The target is the DUF2470 domain-containing protein.

Target sequence: MSDQQEAVKQRIMKHMNEDHADSLSAYLQHYHGLSTGEIKQAQLTDLSDEGMYITPDTAAGHSYLVKFTPPLQNLEGIRPRVIAMAKEAQEGIKG

Starting nanobody, numbered sequentially along the chain: QVQLQESGGGLVQAGGSLRLSCAASGRTSSISTMAWFRQTPGKEREFVAAIDWIFESTLYADSVKGRLTISRGNAKNTVSLQMNVLKPDDTAVYYCAALSFLSPDGYDYWGQGTQVTVSS

Modelled complex:
């Protein structure tokens, strides 16, 4: 991963962690079946074309892979993917 | 909350140049993209140009390519629109806009607009 690609990854993670905590929680609830008690302060701890590694606020600190299916060709495609996944996760939690 | 303030509009003769500025204030760390739109009376607001802070890239409407340039301004949280070889058809109110990374429906924040008038 180039220095430019690493910088983009870090900027995405910063925005997700600072402004989109609800979406991180929803991804864990919908794609991994966690309860709200397990994920009060989820954080995006790693990111790649394969998916998002999200760590809920628990004593164990376990990291969960929320997969991109199919994988991204590059990070430039991430925004529409994670928007669609957030919508799906929020709707799934309601249902 | 994010507030956007445009400046630099005015009257210019065809073929002339103007430089518009937009300054963002408030919770500016949430902004991933800033853009310019324009609107003439009786028409829908049209996209002009955008700059993306995450990917450090720019995008232009076909109608303005080669004449208008969006860039980061000298001041923090500022963008500029350099407008060259202006035509009467460029007459419009120009709006600064901003969005956050996961905004699904386009731009969340809008300035009040600045008038650009290009005389023949």
């Amino acid at each position: 991963m180039s220095d430019q690609q690493e910088a983009v990854k870090q900027r995405i993670m910063k925005h997700m962690n600072e402004d989109h905590a609800d979406s991180l929680s929803a991804y864990l609830q919908h794609y991994h079946g966690l309860s709200t008690g397990e994920i009060k302060q989820a954080q995006l701890t790693d990111l790649s074309d394969e998916g998002m590694y999200i760590t809920p606020d628990t004593a164990a600190g376990h990291s969960y892979l929320v997969k991109f299916t199919p994988p991204l060709q590059n990070l430039e495609g991430i925004r529409p993917r994670v928007i669609a996944m957030a919508k799906e996760a929020q709707e799934g939690i309601k249902g | 909350q994010v507030q956007l303030q445009e400046s630099g509009g005015g009257l210019v003769q065809a073929g002339g140049s103007l430089r518009l500025s937009c300054a963002a204030s408030g919770r500016t760390s949430s902004i991933s993209t800033m853009a310019w739109f324009r609107q003439t009376p009786g028409k829908e607001r049209e996209f002009v140009a955008a700059i993306d802070w995450i990917f450090e890239s720019t995008l232009y409407a076909d109608s303005v390519k080669g004449r208008l340039t969006i860039s980061r301004g000298n001041a923090k949280n500022t963008v500029s629109l350099q407008m060259n070889v202006l035509k009467p058809d460029d007459t419009a109110v120009y709006y600064c806009a901003a969005l956050s990374f996961l905004s699904p429906d386009g731009y969340d924040y809008w300035g009040q607009g600045t008038q650009v008038t290009v005389s023949s």

All structures here are computer models, and the binding outcomes are likewise estimates derived from predicted interface scores; nothing has been measured.

### Design 1

The mutations are Ile31 to Met in CDR1 and Ile54 to Arg in CDR2. In the starting nanobody, the first baseline, Ile31 makes only slight contact with the target's His15. Ile54 sits against target residues Ile12 and His15, and its backbone hydrogen-bonds to Arg11. The pair is predicted to be strongly damaging, and the baseline stays. The model no longer places the binder with confidence, so there are no new contacts to read. One likely factor is that Arg54 brings a positive charge toward the target's own Arg11, but the two mutations are not separated.

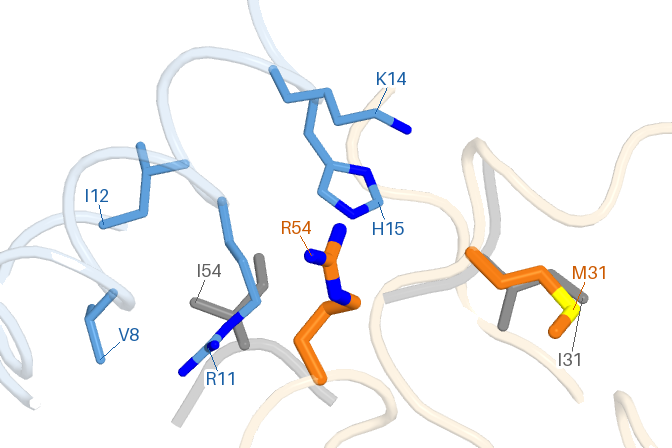
Ile54 to Arg and Ile31 to Met laid onto the earlier pose, near target residues Arg11, Ile12 and His15 (old side chains gray, new ones orange, target blue). Only one of the repeated predictions is pictured each time, with dashes for its possible hydrogen bonds; a bond that most other predictions lack is treated as absent in the text.

### Design 2

Two CDR1 mutations come together: Ser30 to Ala and Thr33 to Asn. Ser30 rests against the target's Asp19, while Thr33 has no steady contact with the target. The combination is computed to be favorable and becomes the new baseline. Ala30 still lies against Asp19, and Asn33 remains without a steady contact. In CDR3, Phe101 loses its contact with His15. These contacts do not explain the predicted gain, nor do they show which mutation brings it.

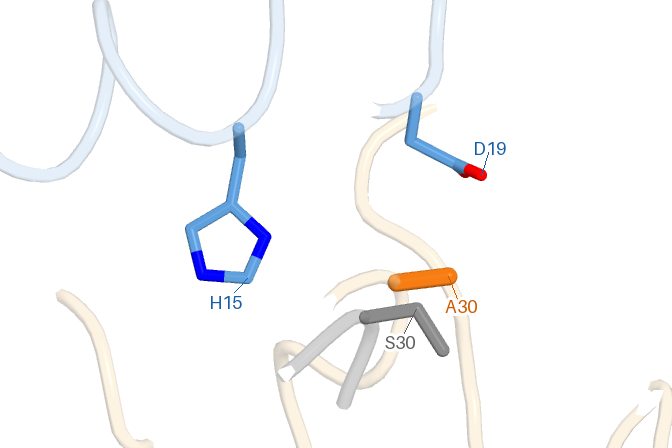
Ser30 to Ala, with target residues His15 and Asp19.

### Design 3

Ser32 to Phe is the only mutation. Ser32, in CDR1, is a small residue that just reaches the target's His15. The change is computed to be highly unfavorable, so the baseline is unchanged. With Phe32 the model finds no reliable placement for the binder. The probable reason is size: a phenylalanine ring needs far more room than a serine.

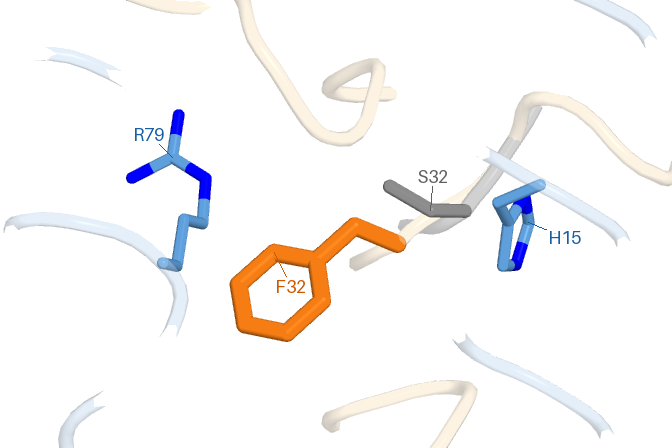
Ser32 to Phe, with target residues His15 and Arg79.

### Design 4

Here Ala30 to Ser, which restores the original CDR1 residue, is paired with Leu102 to Arg in CDR3. Ala30 lies against the target's Asp19. Leu102 is buried more deeply, among target residues Met16, His20, Val82 and Ile83. Together the mutations are predicted to be severely damaging, and neither is kept. The modelled complex loses its dependable pose. A charged arginine is a poor chemical match for the largely hydrophobic surroundings of Leu102, which probably contributes, although the pair does not isolate it.

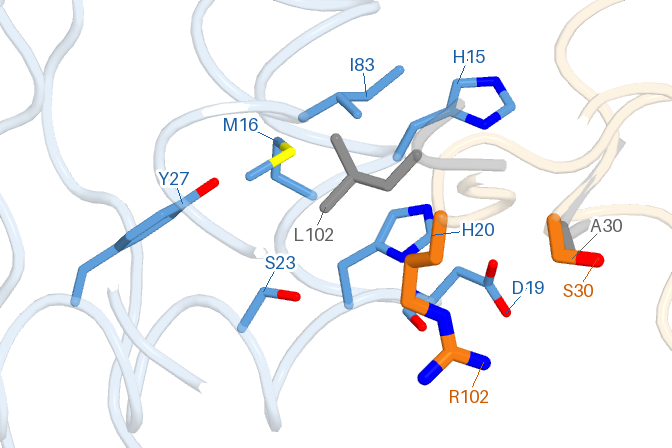
Leu102 to Arg and Ala30 to Ser laid onto the earlier pose, near target residues Met16, Asp19, His20 and Ile83.

### Design 5

Both mutations fall in CDR3: Leu99 to Ile and Phe101 to Met. Leu99 covers the target's Arg79. Phe101 reaches Ile12, Met16 and Arg79, and its backbone also hydrogen-bonds to Arg79. This design is computed to be far less favorable than the baseline, which therefore stands. No trustworthy interface remains in the model. Methionine is hydrophobic but lacks the aromatic ring of phenylalanine, which may matter here; how much the change at position 99 contributes is unknown.

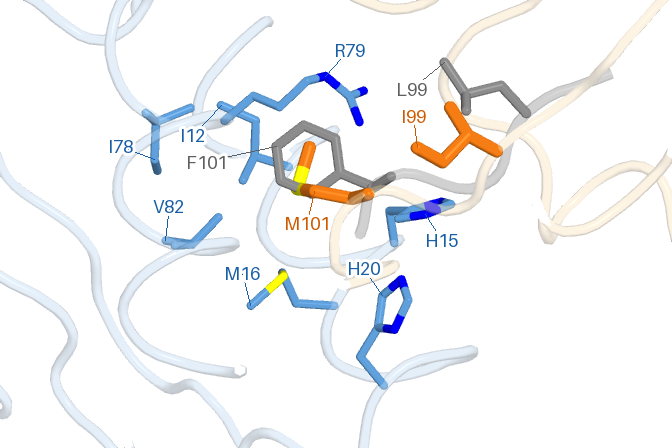
Phe101 to Met and Leu99 to Ile, with target residues Ile12, Met16, Arg79 and Val82.

### Design 6

Trp53 to Phe is tested alone. Trp53, in CDR2, hydrogen-bonds through its backbone to the target's Arg11. The mutation is predicted to be advantageous, and Phe53 enters the baseline. Phe53 itself has only a glancing contact with Arg11, without the backbone bond. In CDR1, the backbone of Ser29 now hydrogen-bonds to His15. The smaller aromatic ring may let the loops settle differently, but the contacts explain the gain only in part.

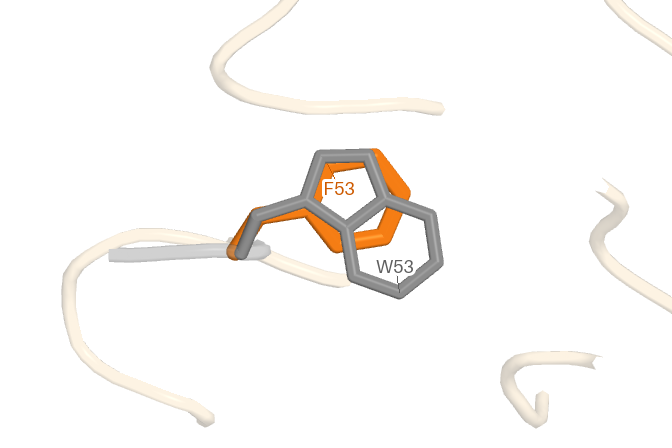
Trp53 to Phe, with no target residue close enough to be drawn.

### Design 7

The mutations are Ala30 to Ser and Phe53 to Tyr. In the current baseline, Ala30 lies against the target's Asp19 and hydrogen-bonds through its backbone to His15, while Phe53 only grazes Arg11. The pair is computed to be favorable, so Ser30 and Tyr53 are carried forward. Ser30 keeps its contact with Asp19 but not the backbone bond to His15, and Ser29 loses its own backbone bond to His15. Tyr53 hydrogen-bonds to Arg11 through its backbone. That bond may offset the losses, though credit cannot be divided between the two mutations.

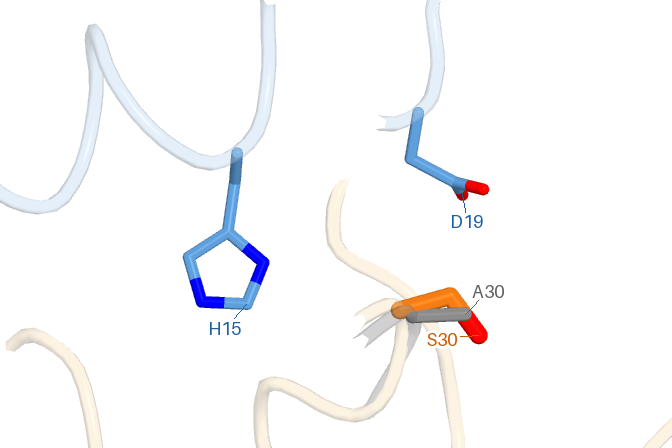
Ala30 to Ser, with target residues His15 and Asp19.

### Design 8

Ser29 to Asp in CDR1 is combined with Tyr53 to Phe in CDR2. Ser29 has slight contact with the target's His15 and Glu18, and the backbone of Tyr53 bonds to Arg11. The pair is predicted to be tolerated, with no clear change, and the baseline keeps Ser29 and Tyr53. Asp29 ends up close to Glu18, which carries the same negative charge, so it likely gains little there. Phe53 retains the backbone hydrogen bond to Arg11.

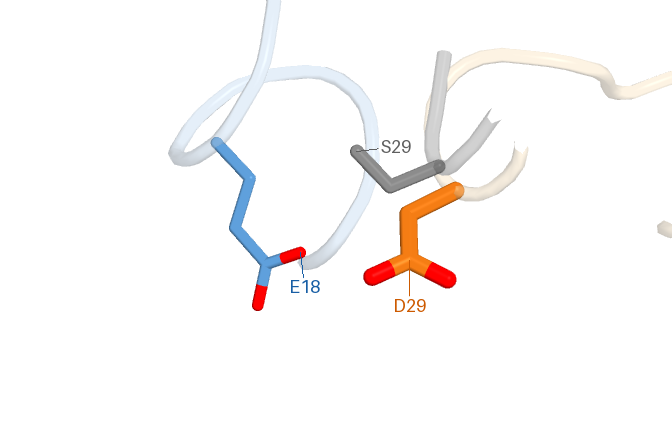
Ser29 to Asp, with target residue Glu18.

### Design 9

Ile54 to Leu is made alongside Leu102 to Pro. Ile54 touches the target's Ile12 and His15 and bonds through its backbone to Arg11; Leu102 fills the space by Met16, His20, Val82 and Ile83. The outcome is computed to be strongly unfavorable, and both original residues stay. The model gives no confident arrangement of the two proteins. Proline is more rigid than leucine and has a smaller side chain, so it may fill this hydrophobic site poorly, but the share owed to each mutation is unresolved.

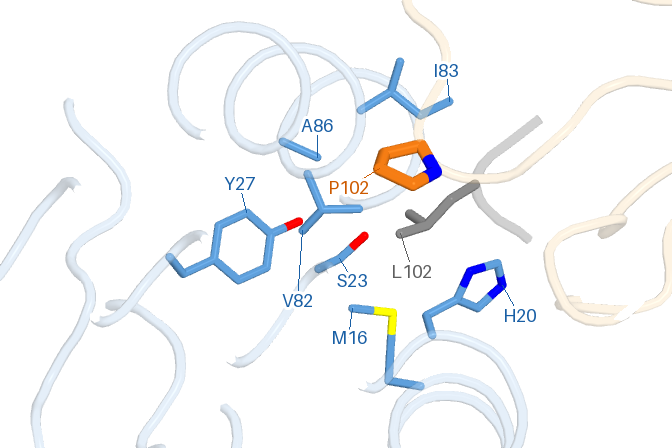
Leu102 to Pro, with target residues Met16, His20, Val82 and Ile83.

### Design 10

Three mutations are combined: Glu56 to Asp in CDR2, and Leu99 to Ala and Ser100 to Asp in CDR3. Glu56 forms a salt bridge with the target's Arg11, Leu99 covers Arg79, and Ser100 lightly touches His20 and Arg79. The trio is predicted to be severely damaging, leaving the baseline as it is. Asp56 and Ala99 keep only marginal contact with Arg11 and Arg79, and the salt bridge is gone. Asp100 does gain a hydrogen bond to His20 and a backbone one to Arg79. The shorter side chains at 56 and 99 probably cost more than these bonds return.

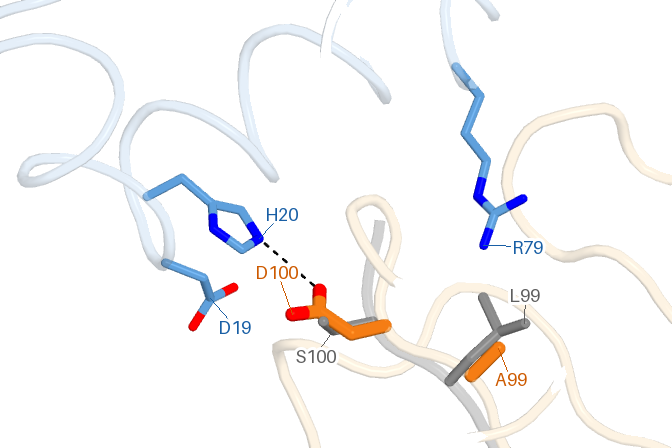
Ser100 to Asp and Leu99 to Ala, with target residues Asp19, His20 and Arg79.

### Design 11

Ile54 to Leu now appears by itself. Ile54 sits against the target's Ile12 and His15, with a backbone hydrogen bond to Arg11. The mutation is computed to be unfavorable, and Ile54 remains in the baseline. Leu54 keeps all of those contacts and adds one with the side of Arg11, while Phe55 gains Ile12. Elsewhere, Ser30 loses Asp19 and Tyr53 loses its backbone bond to Arg11. Leucine is branched differently from isoleucine, and that change in shape may disturb the neighboring contacts.

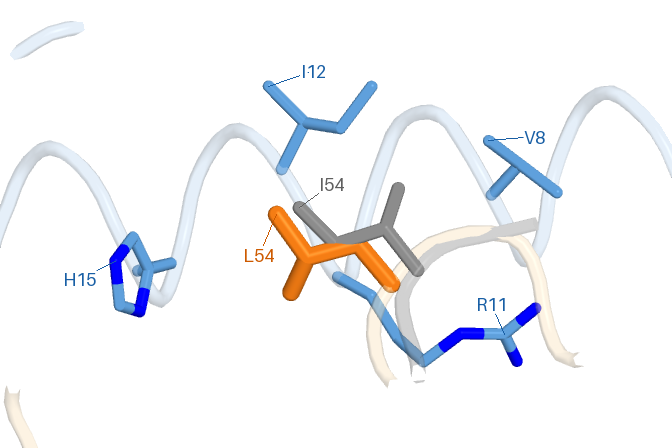
Ile54 to Leu, with target residues Val8, Arg11, Ile12 and His15.

### Design 12

Ser57 to Thr is a single mutation at the end of CDR2. Ser57 has no steady contact with the target. The change is predicted to be tolerated, with an outcome about level with the baseline, which is retained. Thr57 has no steady contact either. A small polar residue replaces another one away from the interface, which fits the neutral prediction.

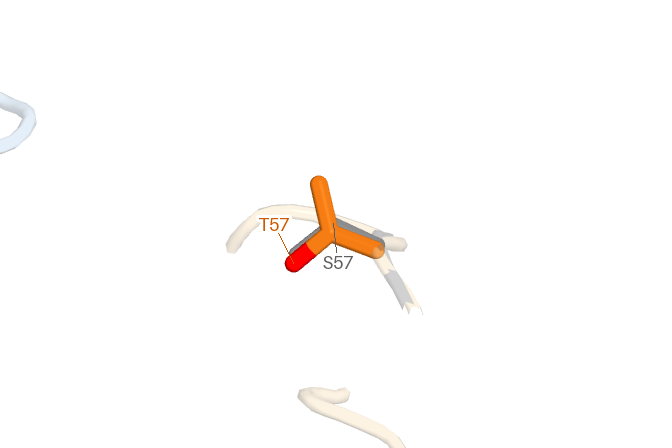
Ser57 to Thr, with no target residue close enough to be drawn.

### Design 13

The mutations are Phe55 to Tyr, Ser100 to Ile and Ser103 to Lys. Phe55 lies against the target's Val8, Leu75 and Glu76. Ser100 brushes His20 and Arg79, and Ser103 hydrogen-bonds to Arg79 through its backbone. As a group they are computed to be highly unfavorable, and none is adopted. Tyr55 keeps only Val8. Ile100 still makes slight contact, and Lys103 preserves the backbone bond. Arg27 gains a hydrogen bond to the backbone of Asp19 and Pro104 reaches Ile83, but Leu102 loses Ile83. The reduced contact at position 55 is a plausible cause, though not an isolated one.

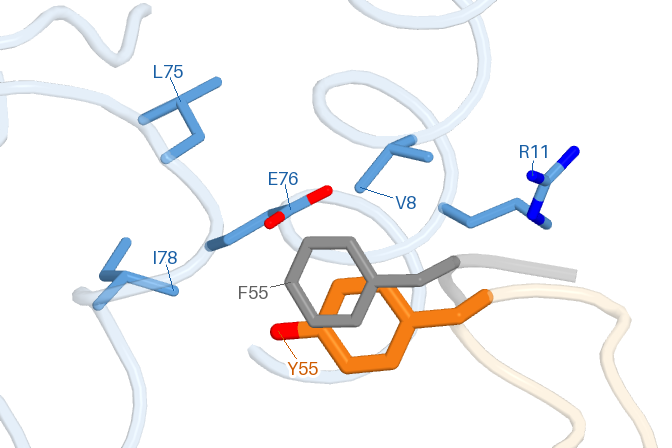
Phe55 to Tyr, with target residues Val8, Arg11, Leu75 and Glu76.

### Design 14

Two CDR2 mutations are paired: Ile54 to Thr and Glu56 to Tyr. Ile54 contacts the target's Ile12 and His15 and bonds through its backbone to Arg11, to which Glu56 forms a salt bridge. The pair is predicted to be damaging, and the baseline holds. Thr54 keeps the backbone bond and adds a hydrogen bond to His15, but no longer meets Ile12. Tyr56 still lies along Arg11 without the salt bridge. Ser32 gains His15, while Phe55 exchanges Leu75 for Ile12. Losing the negative charge opposite Arg11 is one likely cost.

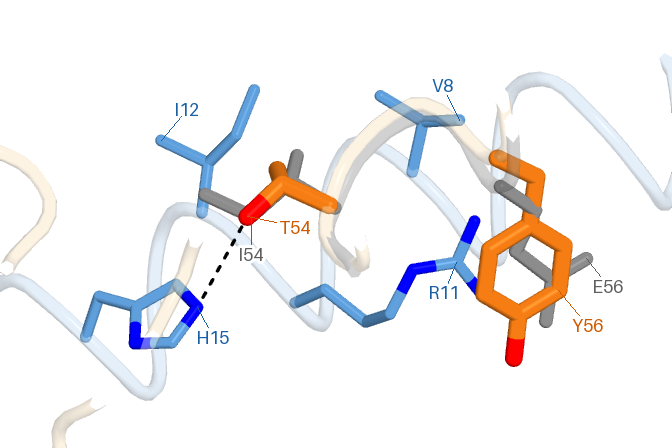
Ile54 to Thr and Glu56 to Tyr, with target residues Val8, Arg11, Ile12 and His15.

### Design 15

Ile31 to Phe, Ile54 to Val and Ser57 to Thr are introduced together. Ile31 makes slight contact with the target's His15; Ile54 meets Ile12 and His15 and bonds through its backbone to Arg11; Ser57 touches nothing steadily. The trio is computed to be favorable, and all three mutations join the baseline. Phe31 still has only slight contact, Val54 reproduces every contact of Ile54, and Thr57 stays clear of the target. Around them, Ser29 hydrogen-bonds to Asp19, the backbone of Ser30 bonds to His15, and Ser32 gains contact with His15, while Ser30 leaves Asp19. These added CDR1 contacts may underlie the gain. Thr57 is neutral when tested alone, so it is the least likely source.

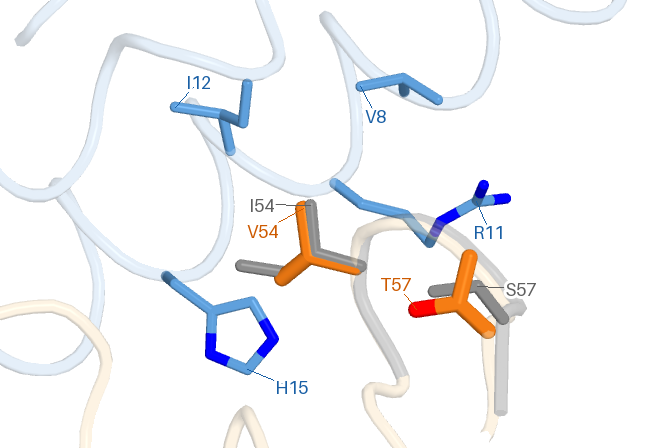
Ile54 to Val and Ser57 to Thr, with target residues Val8, Arg11, Ile12 and His15.

### Design 16

Ser32 to Asn is the sole mutation. In the new baseline, Ser32 sits against the target's His15. The substitution is predicted to be damaging, and Ser32 is kept. Asn32 has only faint contact with His15 and Arg79. Asparagine is polar like serine but larger, so the tight fit beside His15 is probably what suffers.

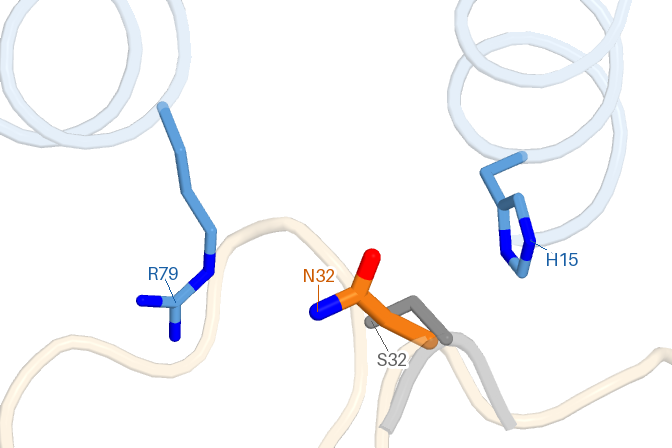
Ser32 to Asn, with target residues His15 and Arg79.

### Design 17

Three leucines arrive at once: Ser30 to Leu, Phe31 to Leu and Tyr53 to Leu. The backbones of Ser30 and Tyr53 hydrogen-bond to the target's His15 and Arg11, respectively, and Phe31 lightly touches His15. The set is computed to be strongly unfavorable, and the baseline is unaltered. The binder's position in the model becomes uncertain. Two aromatic rings and a small polar residue disappear together, so any of these losses could be responsible.

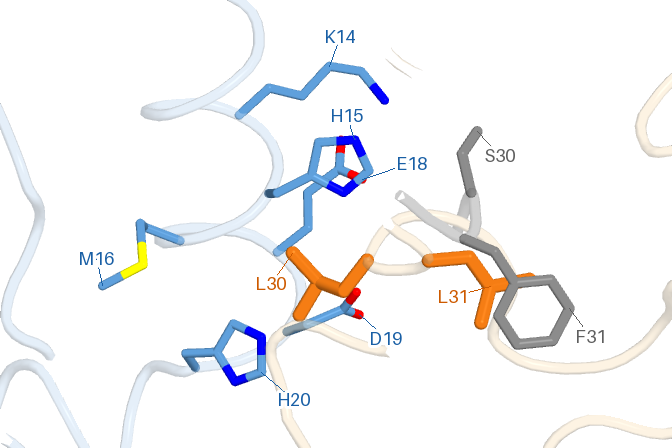
Ser30 to Leu and Phe31 to Leu laid onto the earlier pose, near target residues His15, Glu18 and Asp19.

### Design 18

Phe31 to Lys is made alone. Phe31 has slight contact with the target's His15. The mutation is predicted to be severely damaging, so Phe31 stays. The model cannot dock the binder with any certainty. Lysine replaces an aromatic ring with a flexible, positively charged chain, which seems ill suited to this spot, yet the slight contact of Phe31 does not account for so large a loss.

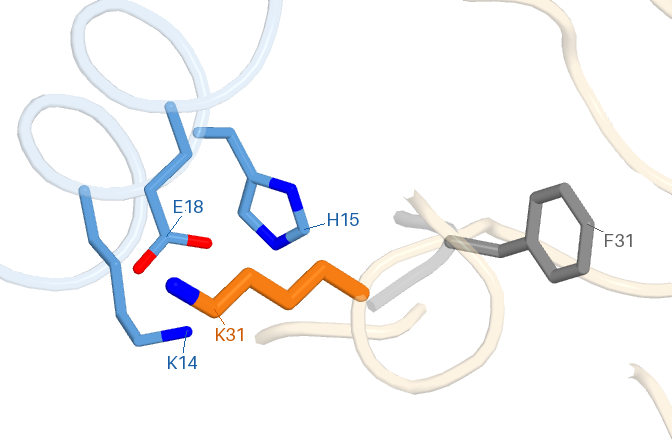
Phe31 to Lys laid onto the earlier pose, near target residues Lys14, His15 and Glu18.

### Design 19

Arg27 to Asn in CDR1 is joined by Asp105 to Leu in CDR3. Arg27 forms a salt bridge with the target's Asp19, whereas Asp105 has no steady contact. The pair is computed to be far worse than the baseline, which remains in place. Asn27 has no steady contact, Leu105 gains none, and Val54 loses His15. Asparagine is uncharged and cannot replace the salt bridge, a likely part of the loss, although the effect of Leu105 is not separated.

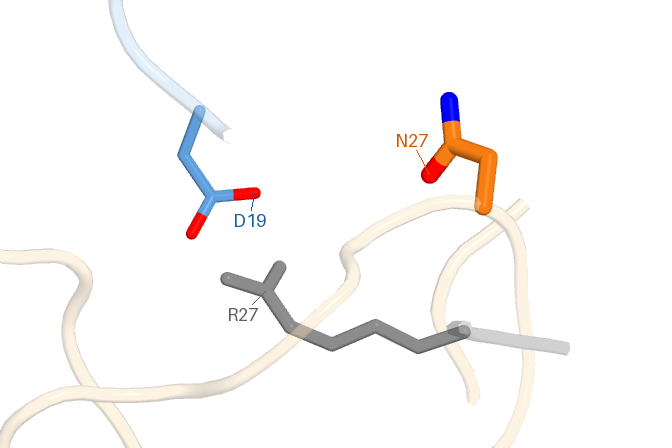
Arg27 to Asn, with target residue Asp19.

### Best design

The best design overall is Design 15. Relative to the starting nanobody it carries Ile31 to Phe, Thr33 to Asn, Trp53 to Tyr, Ile54 to Val and Ser57 to Thr, and it is predicted to be far more favorable.

Sequence of the best design: QVQLQESGGGLVQAGGSLRLSCAASGRTSSFSNMAWFRQTPGKEREFVAAIDYVFETTLYADSVKGRLTISRGNAKNTVSLQMNVLKPDDTAVYYCAALSFLSPDGYDYWGQGTQVTVSS

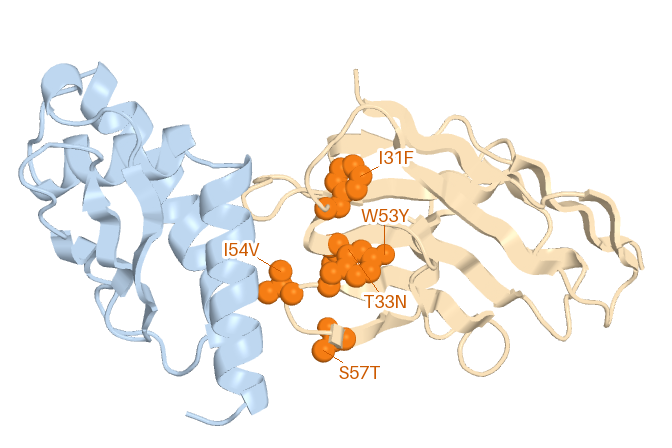
The whole final complex, with the target in pale blue, the binder in pale orange and the side chains that differ from the start as orange spheres.

### What this target wants from a binder

The predictions favor a hydrophobic center edged by charge pairs. In CDR3, Leu102 fills the site formed by the target's Met16, His20, Val82 and Ile83, and Phe101 spans Ile12, Met16, Ile78 and Arg79. Arginine or proline at 102 and methionine at 101 appear only in failing combinations, so keeping leucine and phenylalanine is the cautious choice. The same holds for Leu99 over Arg79, and for Phe55 against Val8, Leu75 and Glu76.

Position 54 favors a compact hydrophobic side chain branched close to the backbone. Isoleucine and valine both serve, leucine alone is unfavorable, and threonine and arginine occur only in losing pairs. At position 53 an aromatic residue is favored: phenylalanine improves on tryptophan, and tyrosine belongs to the best design.

For charge, the models favor Arg27 facing Asp19 and Glu56 facing Arg11. Designs that lose either salt bridge do worse, though always with other mutations present. Position 32 gives a firmer lesson, since phenylalanine and asparagine each fail alone: it should stay a small serine. Position 31 accepts phenylalanine, while lysine alone is severely damaging. Position 30 accepts serine or alanine within improved designs.

Above all, the predictions advise against adding bulk at 32, placing positive charge at 31, or trimming the side chains that hold the hydrophobic center and its salt bridges.